Interviewer: The target is a bacterial lysozyme: MKTNKAGIDLIKRWEGCVLTCYLCPANIPTIGVGTTKGLTRSDVGKKTITMAEAERLLKEDLARFEADVTRLVKVPVNENQFSAMVSLAYNIGTGAFSSSTLLRLVNAKDYAGAAKQFDRWNKGGGKVLKGLVNRRNDEEALFRKPVAKAKA

The starting design is an 89-residue minibinder: SQKAKIKYLKNELKKLIRYMFALFKVLGLPGQTDDFNEGLKISNEIAVLIVMLSPKMPKRKFRKIEKKAKKKLRKLARKLKEVKEKHEN

This is the structural model for those sequences.
Amino acid sequence: MKTNKAGIDLIKRWEGCVLTCYLCPANIPTIGVGTTKGLTRSDVGKKTITMAEAERLLKEDLARFEADVTRLVKVPVNENQFSAMVSLAYNIGTGAFSSSTLLRLVNAKDYAGAAKQFDRWNKGGGKVLKGLVNRRNDEEALFRKPVAKAKA
Amino acid sequence: SQKAKIKYLKNELKKLIRYMFALFKVLGLPGQTDDFNEGLKISNEIAVLIVMLSPKMPKRKFRKIEKKAKKKLRKLARKLKEVKEKHEN
Repeated sequence: MKTNKAGIDLIKRWEGCVLTCYLCPANIPTIGVGTTKGLTRSDVGKKTITMAEAERLLKEDLARFEADVTRLVKVPVNENQFSAMVSLAYNIGTGAFSSSTLLRLVNAKDYAGAAKQFDRWNKGGGKVLKGLVNRRNDEEALFRKPVAKAKA
Repeated sequence: SQKAKIKYLKNELKKLIRYMFALFKVLGLPGQTDDFNEGLKISNEIAVLIVMLSPKMPKRKFRKIEKKAKKKLRKLARKLKEVKEKHEN
């Protein structure tokens, strides 16, 4: 299963998607949604990519997280639930996701209970951060969003 | 020295970039806002100016570029202060 458009857009929104190479806080040339491979300091402010290329690079980066979520989830989930879980795992790491109450409740088919677990990941440096609160709320809303039509 | 001045400009830019990313996270703002994109644009302009500097270039050319970089560092700092004040109440 792959992250859907809503999931891609959510990740781009909160991670940022920058089409001109810039310096990240670690002082590393970066482009798109966090891509650093193959960039030099001379690229900053000069190298550009299209949105389509930024999304392609993101989809490549997500493949490992999609595989991890697929392996860990033992019950049926729809594409919105899957994409919300990929977004969470991408942000908090597969290790934290794999040991989460959220995953345990999903695997018990308690989807409503699992949805409430997203807000447990709203701290940085021991403090609640508005950015994480808002991101978790968007991820929970995606998880709860019904799919218009079941696939065969 | 011109080498030391380049290092100073690099360090000041690094500090402002770190502050910008931390500020937006504290304020609850996503990475896809006009204010964030403007901040990154100014940071890129500074980075381009710094790349133009060489320890061995003529002093007059160095000072011109250095002045522009310092002006944009102040612009970025002022922009981030405005963003903070706008969103703190």

Where do they meet?

Designer: Every structure and binding effect here is predicted, not measured. The binder's first helix lies against target Tyr22, Leu23, Pro25 and Asn27, and its end reaches Leu129 and Gly131. The following loop meets target Arg13, Trp14 and Asn134, while the second helix covers Val18, Cys21, Tyr22 and Gly45. Each step is compared with the incumbent, the best design so far.

Interviewer: Would K14L+I17L tighten or loosen the grip on the target?

Designer: Neither, the predictions suggest. In the first helix, Leu14 keeps lysine's contact with target Asn27 and adds Pro25, while Leu17 rests on target Leu23 as isoleucine does. The similar hydrophobic bulk at 17 may explain the tolerance. The start remains the incumbent.

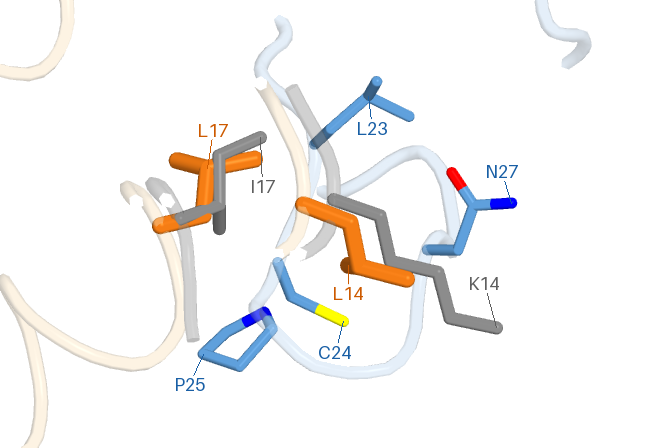
K14L+I17L near target Leu23, Pro25 and Asn27, with old side chains gray, new ones orange and target residues blue. Only one of the repeated predictions is pictured each time, with dashes for its possible hydrogen bonds; the text follows the consensus of the predictions, so the two can differ.

Interviewer: Is F21Y expected to keep, gain or lose binding?

Designer: It is expected to lose some, so phenylalanine stays. Binder Phe21, in the first helix, touches target Tyr22 and Pro25. Tyrosine keeps only Pro25, and binder Ile17 comes off target Leu23. The added hydroxyl may disturb the local packing in this design.

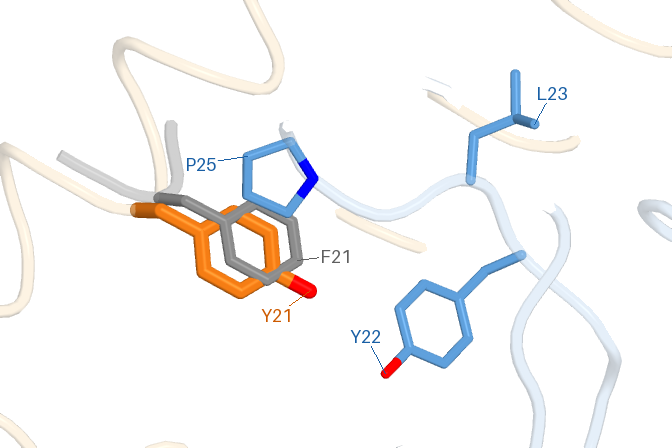
F21Y beside target Tyr22, Leu23 and Pro25.

Interviewer: Say whether K25M+V51K raises binding.

Designer: It does in the model, and the pair is carried forward. Met25 keeps lysine's contact with target Leu129 and the backbone hydrogen bond to Gly131, and its nonpolar side chain also settles against Gly131 and Leu132. In the second helix, Lys51 reaches target Ser42, whereas the shorter valine has no steady partner. Either mutation could be responsible.

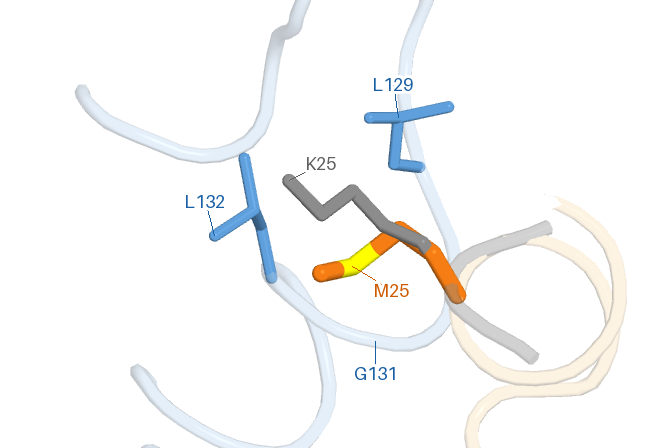
K25M beside target Leu129, Gly131 and Leu132.

Interviewer: Would R18Q+M25K tighten or loosen the grip?

Designer: Loosen it greatly, by prediction. In the first helix, Gln18 keeps arginine's contact with target Pro25 and adds a hydrogen bond to its backbone. Lys25 retains only the backbone bond to target Gly131, and binder Gln32 stops resting on target Lys12 and Arg13. The blame cannot be divided between the mutations, and neither is kept.

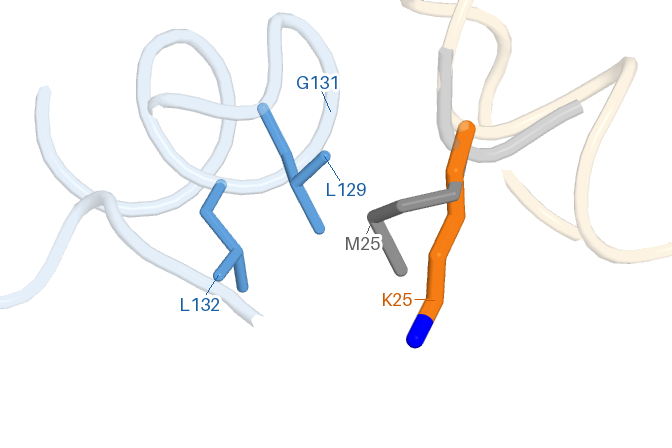
M25K near target Leu129, Gly131 and Leu132.

Interviewer: Should we expect R18K+M25Y to keep, gain or lose binding?

Designer: Expect a large loss. Lys18 still touches target Pro25, and Tyr25 still meets target Leu129 and Leu132, but its packing against Gly131 goes. So does the hydrogen bond from binder Gly28 to target Asn134. A bulky ring may displace the adjoining loop, though losing Arg18 could also matter.

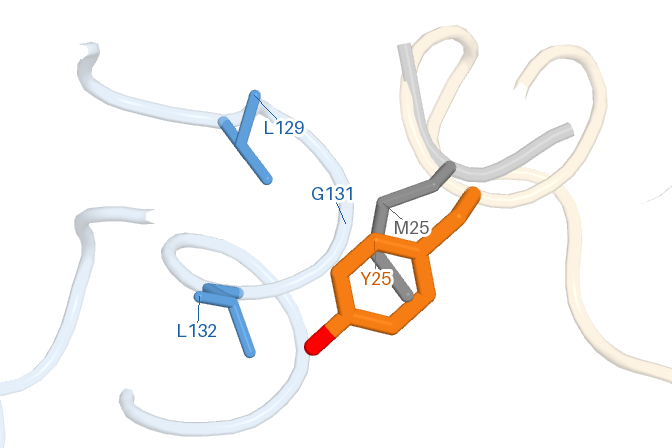
M25Y with target Leu129, Gly131 and Leu132.

Interviewer: Does I17A raise binding?

Designer: It doesn't; predicted binding falls sharply. Binder Ile17 leans on target Leu23, while alanine makes no lasting contact. A methyl group is probably too short to cover that hydrophobic spot.

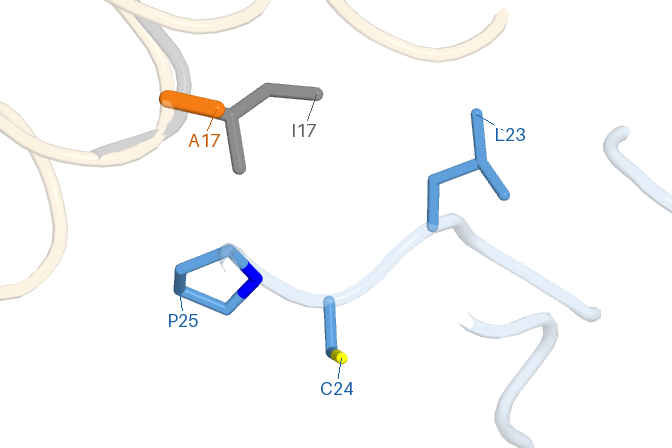
I17A opposite target Leu23, Cys24 and Pro25.

Interviewer: Would L29A tighten or loosen the hold?

Designer: Loosen it considerably, in the model. This loop position only grazes target Trp14 with either side chain. Yet with alanine, binder Gly28 and Gly31 lose their backbone hydrogen bonds to target Asn134 and Arg13, respectively. Leucine probably braces the loop so that its neighbours can form those bonds.

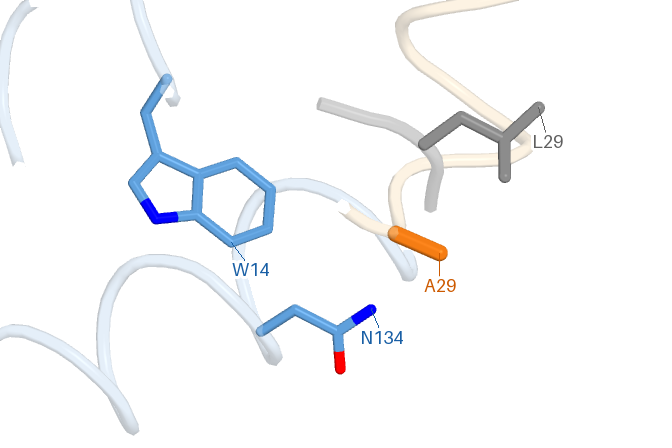
L29A near target Trp14 and Asn134.

Interviewer: Is K10D likely to keep, gain or lose binding?

Designer: It is predicted to gain, so Asp10 joins Met25 and Lys51 in the incumbent. Neither lysine nor aspartate at this first-helix position contacts the target steadily. A hydrogen bond appears elsewhere, from the backbone of binder Ala47 to target Arg41. Reducing the binder's positive charge might help, but local contacts don't explain the gain.

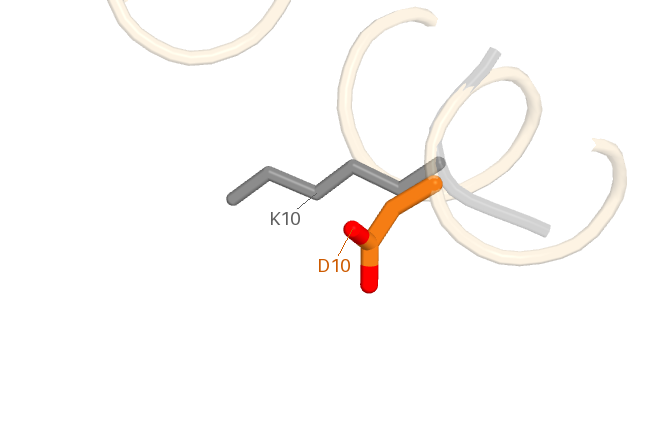
K10D, with no target residue close enough to be drawn.

Interviewer: Say whether K14T raises binding.

Designer: It doesn't; computed binding is flat. Binder Lys14 lies against target Asn27, whereas the shorter threonine just brushes Asn27 and Pro25. Binder Arg18 gains a hydrogen bond to the backbone of target Pro25. The lysine's contact seems dispensable, but the incumbent stands.

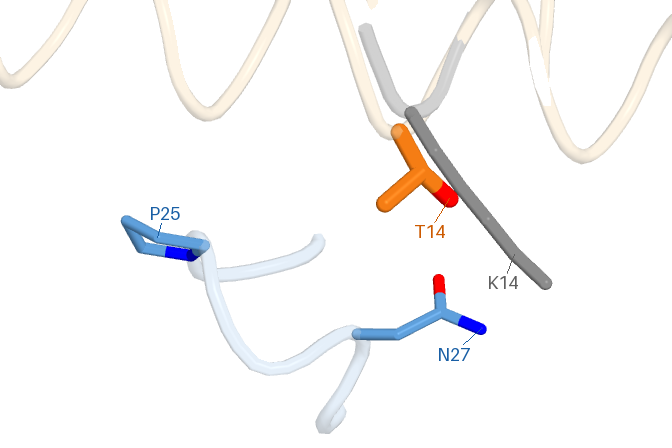
K14T beside target Pro25 and Asn27.

Interviewer: Would I17M make the grip tighter or looser?

Designer: Looser, by prediction. Methionine skims target Tyr22, Leu23 and Pro25 without isoleucine's firm seat on Leu23. Two other contacts of the incumbent also go: binder Gln32's backbone bond to target Arg13, and binder Val48 against target Lys46. A branched side chain appears to fit better than a flexible, unbranched one.

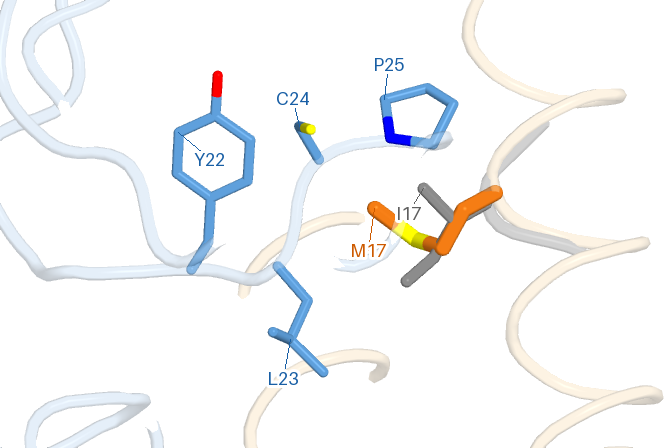
I17M near target Tyr22, Leu23, Cys24 and Pro25.

Interviewer: Is the G31L variant expected to keep, gain or lose binding?

Designer: It is expected to gain, and becomes the incumbent. In the loop, Leu31 preserves glycine's backbone hydrogen bond with target Arg13 and adds packing against Glu15. Glutamate has nonpolar carbons beneath its charged tip, which may give leucine a surface to cover. Replacing glycine could also stiffen the loop.

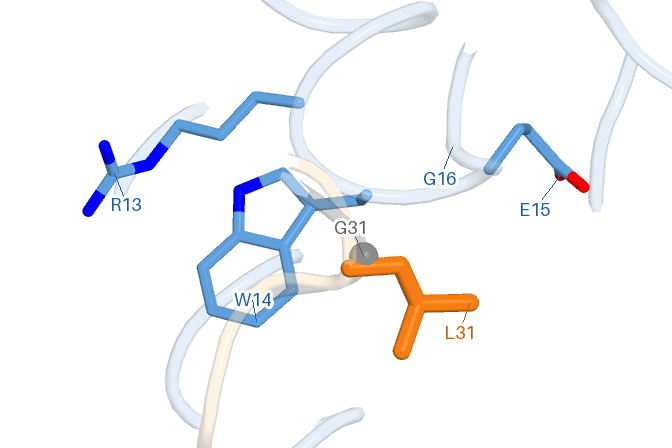
G31L beside target Arg13, Trp14, Glu15 and Gly16.

Interviewer: Does K14M+K51V raise binding?

Designer: It doesn't; it lowers predicted binding drastically. In the incumbent, Lys14 touches target Asn27 and Lys51 now lies against target Arg41. The variant cannot be placed reliably on the target, so its contacts are unknown. The tolerance of other changes at 14 casts suspicion on K51V, but this step doesn't isolate it.

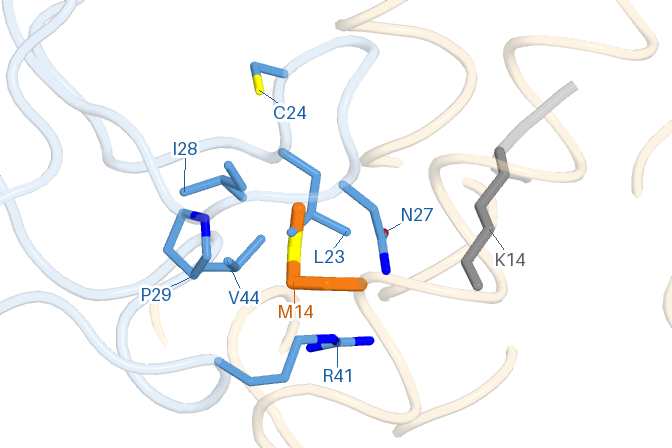
K14M, with the variant laid onto the earlier design's pose and target residues including Leu23, Cys24 and Asn27.

Interviewer: On this incumbent, would F21Y tighten or loosen the grip?

Designer: Neither, according to the model, and Phe21 stays. Both rings rest on target Pro25. Here phenylalanine already lacks the contact with target Tyr22, so tyrosine may have less to spoil than it does in the starting design.

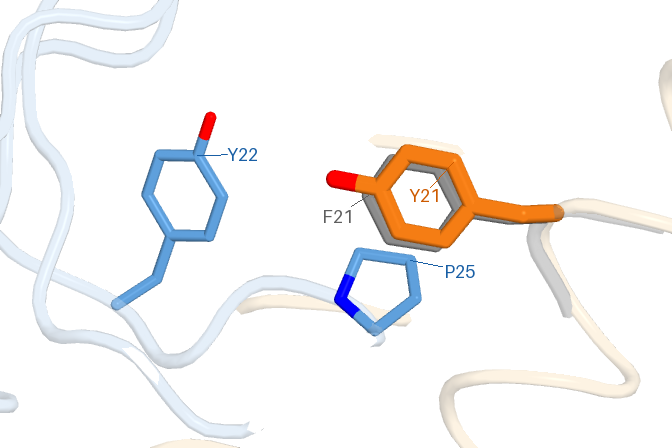
F21Y next to target Tyr22 and Pro25.

Interviewer: Should I17Q+K51D keep, gain or lose binding?

Designer: It is predicted to lose a great deal. Binder Ile17 now covers target Leu23 and Pro25, but polar glutamine hardly reaches Leu23 and Cys24. Asp51 stays against target Arg41 and adds a salt bridge, while binder Ala47 and Val48 lose their contacts with target Arg41 and Lys46. Either mutation may do the damage, and the new charge pair doesn't rescue the variant.

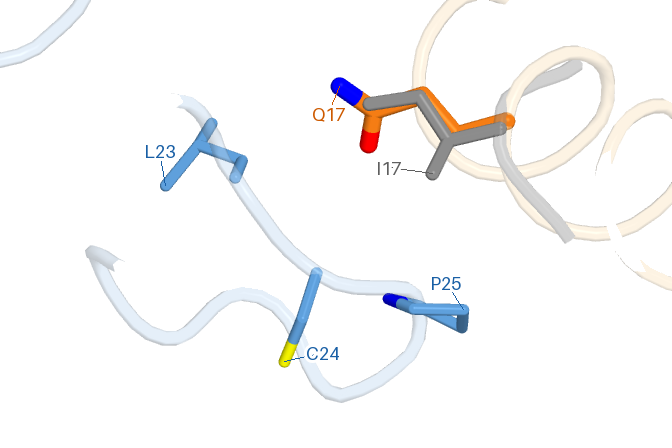
I17Q facing target Leu23, Cys24 and Pro25.

Interviewer: Say whether M25Q raises binding.

Designer: It doesn't; modelled binding is about level, and Met25 stays. Glutamine gives up the packing against target Leu129, Gly131 and Leu132 but keeps the backbone bond to Gly131. That packing therefore seems inessential here, which cautions against crediting methionine alone for the K25M+V51K result.

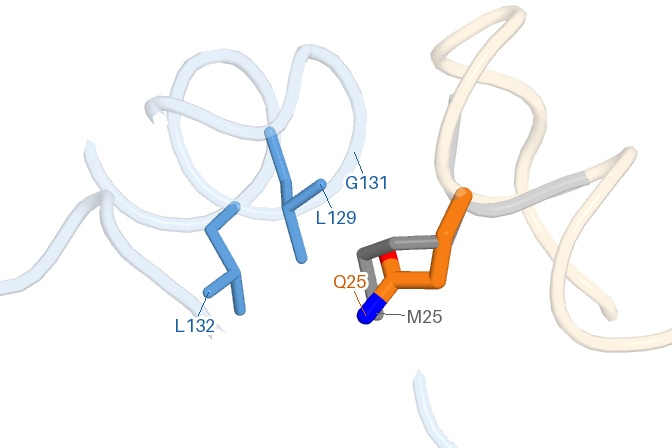
M25Q beside target Leu129, Gly131 and Leu132.

Interviewer: Would K14Q tighten or loosen the grip?

Designer: Neither is predicted, so the incumbent stands. Glutamine, also long and polar, takes over lysine's contact with target Asn27. Binder Ile17 slips off target Pro25 and binder Lys51 off target Arg41, at no evident cost.

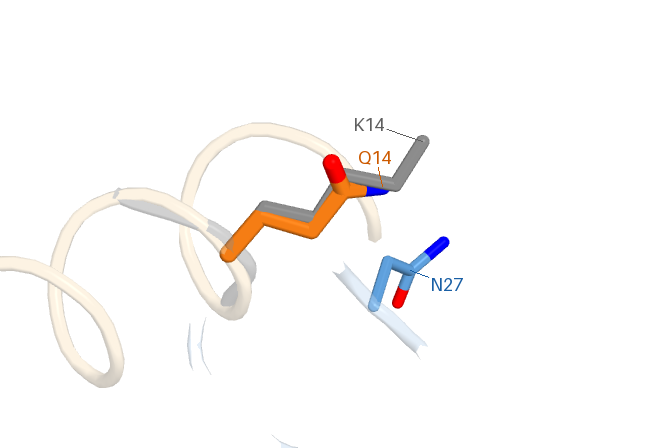
K14Q next to target Asn27.

Interviewer: Which design comes out best overall?

Designer: The one carrying K10D+K25M+G31L+V51K. It is predicted to bind far better than the start, with a confidently modelled interface: SQKAKIKYLDNELKKLIRYMFALFMVLGLPLQTDDFNEGLKISNEIAVLIKMLSPKMPKRKFRKIEKKAKKKLRKLARKLKEVKEKHEN

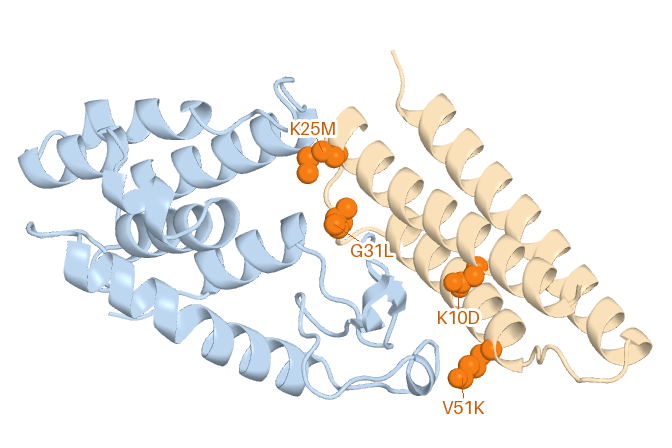
The whole final complex, with the target pale blue, the binder pale orange and the side chains that differ from the start as orange spheres.

Interviewer: What does this target want from a binder?

Designer: In the first helix, the predictions favor a branched hydrophobic residue at 17 against target Leu23: isoleucine, or probably leucine. Phenylalanine is the safer ring at 21, over target Pro25. Position 25 bonds through its backbone to target Gly131 and accepts methionine or glutamine, both flexible and uncharged. Position 14 is permissive, and aspartate is preferred to lysine at 10, outside the contact surface.

In the loop, they favor backbone hydrogen bonds to target Arg13 and Asn134, with binder Leu29 as a likely support and Leu31 against target Glu15. In the second helix, Leu40 and Asn44 meet target Tyr22, and Ala47 and Val48 meet target Arg41 and Lys46, though no step varies them. Lysine is the best-supported choice at 51, near target Arg41, but only from paired mutations.

The predictions argue against alanine or methionine at 17 and alanine at 29. Less certainly, because these changes come in pairs, they also disfavor glutamine at 17, replacing Arg18, lysine or tyrosine at 25, and valine or aspartate at 51.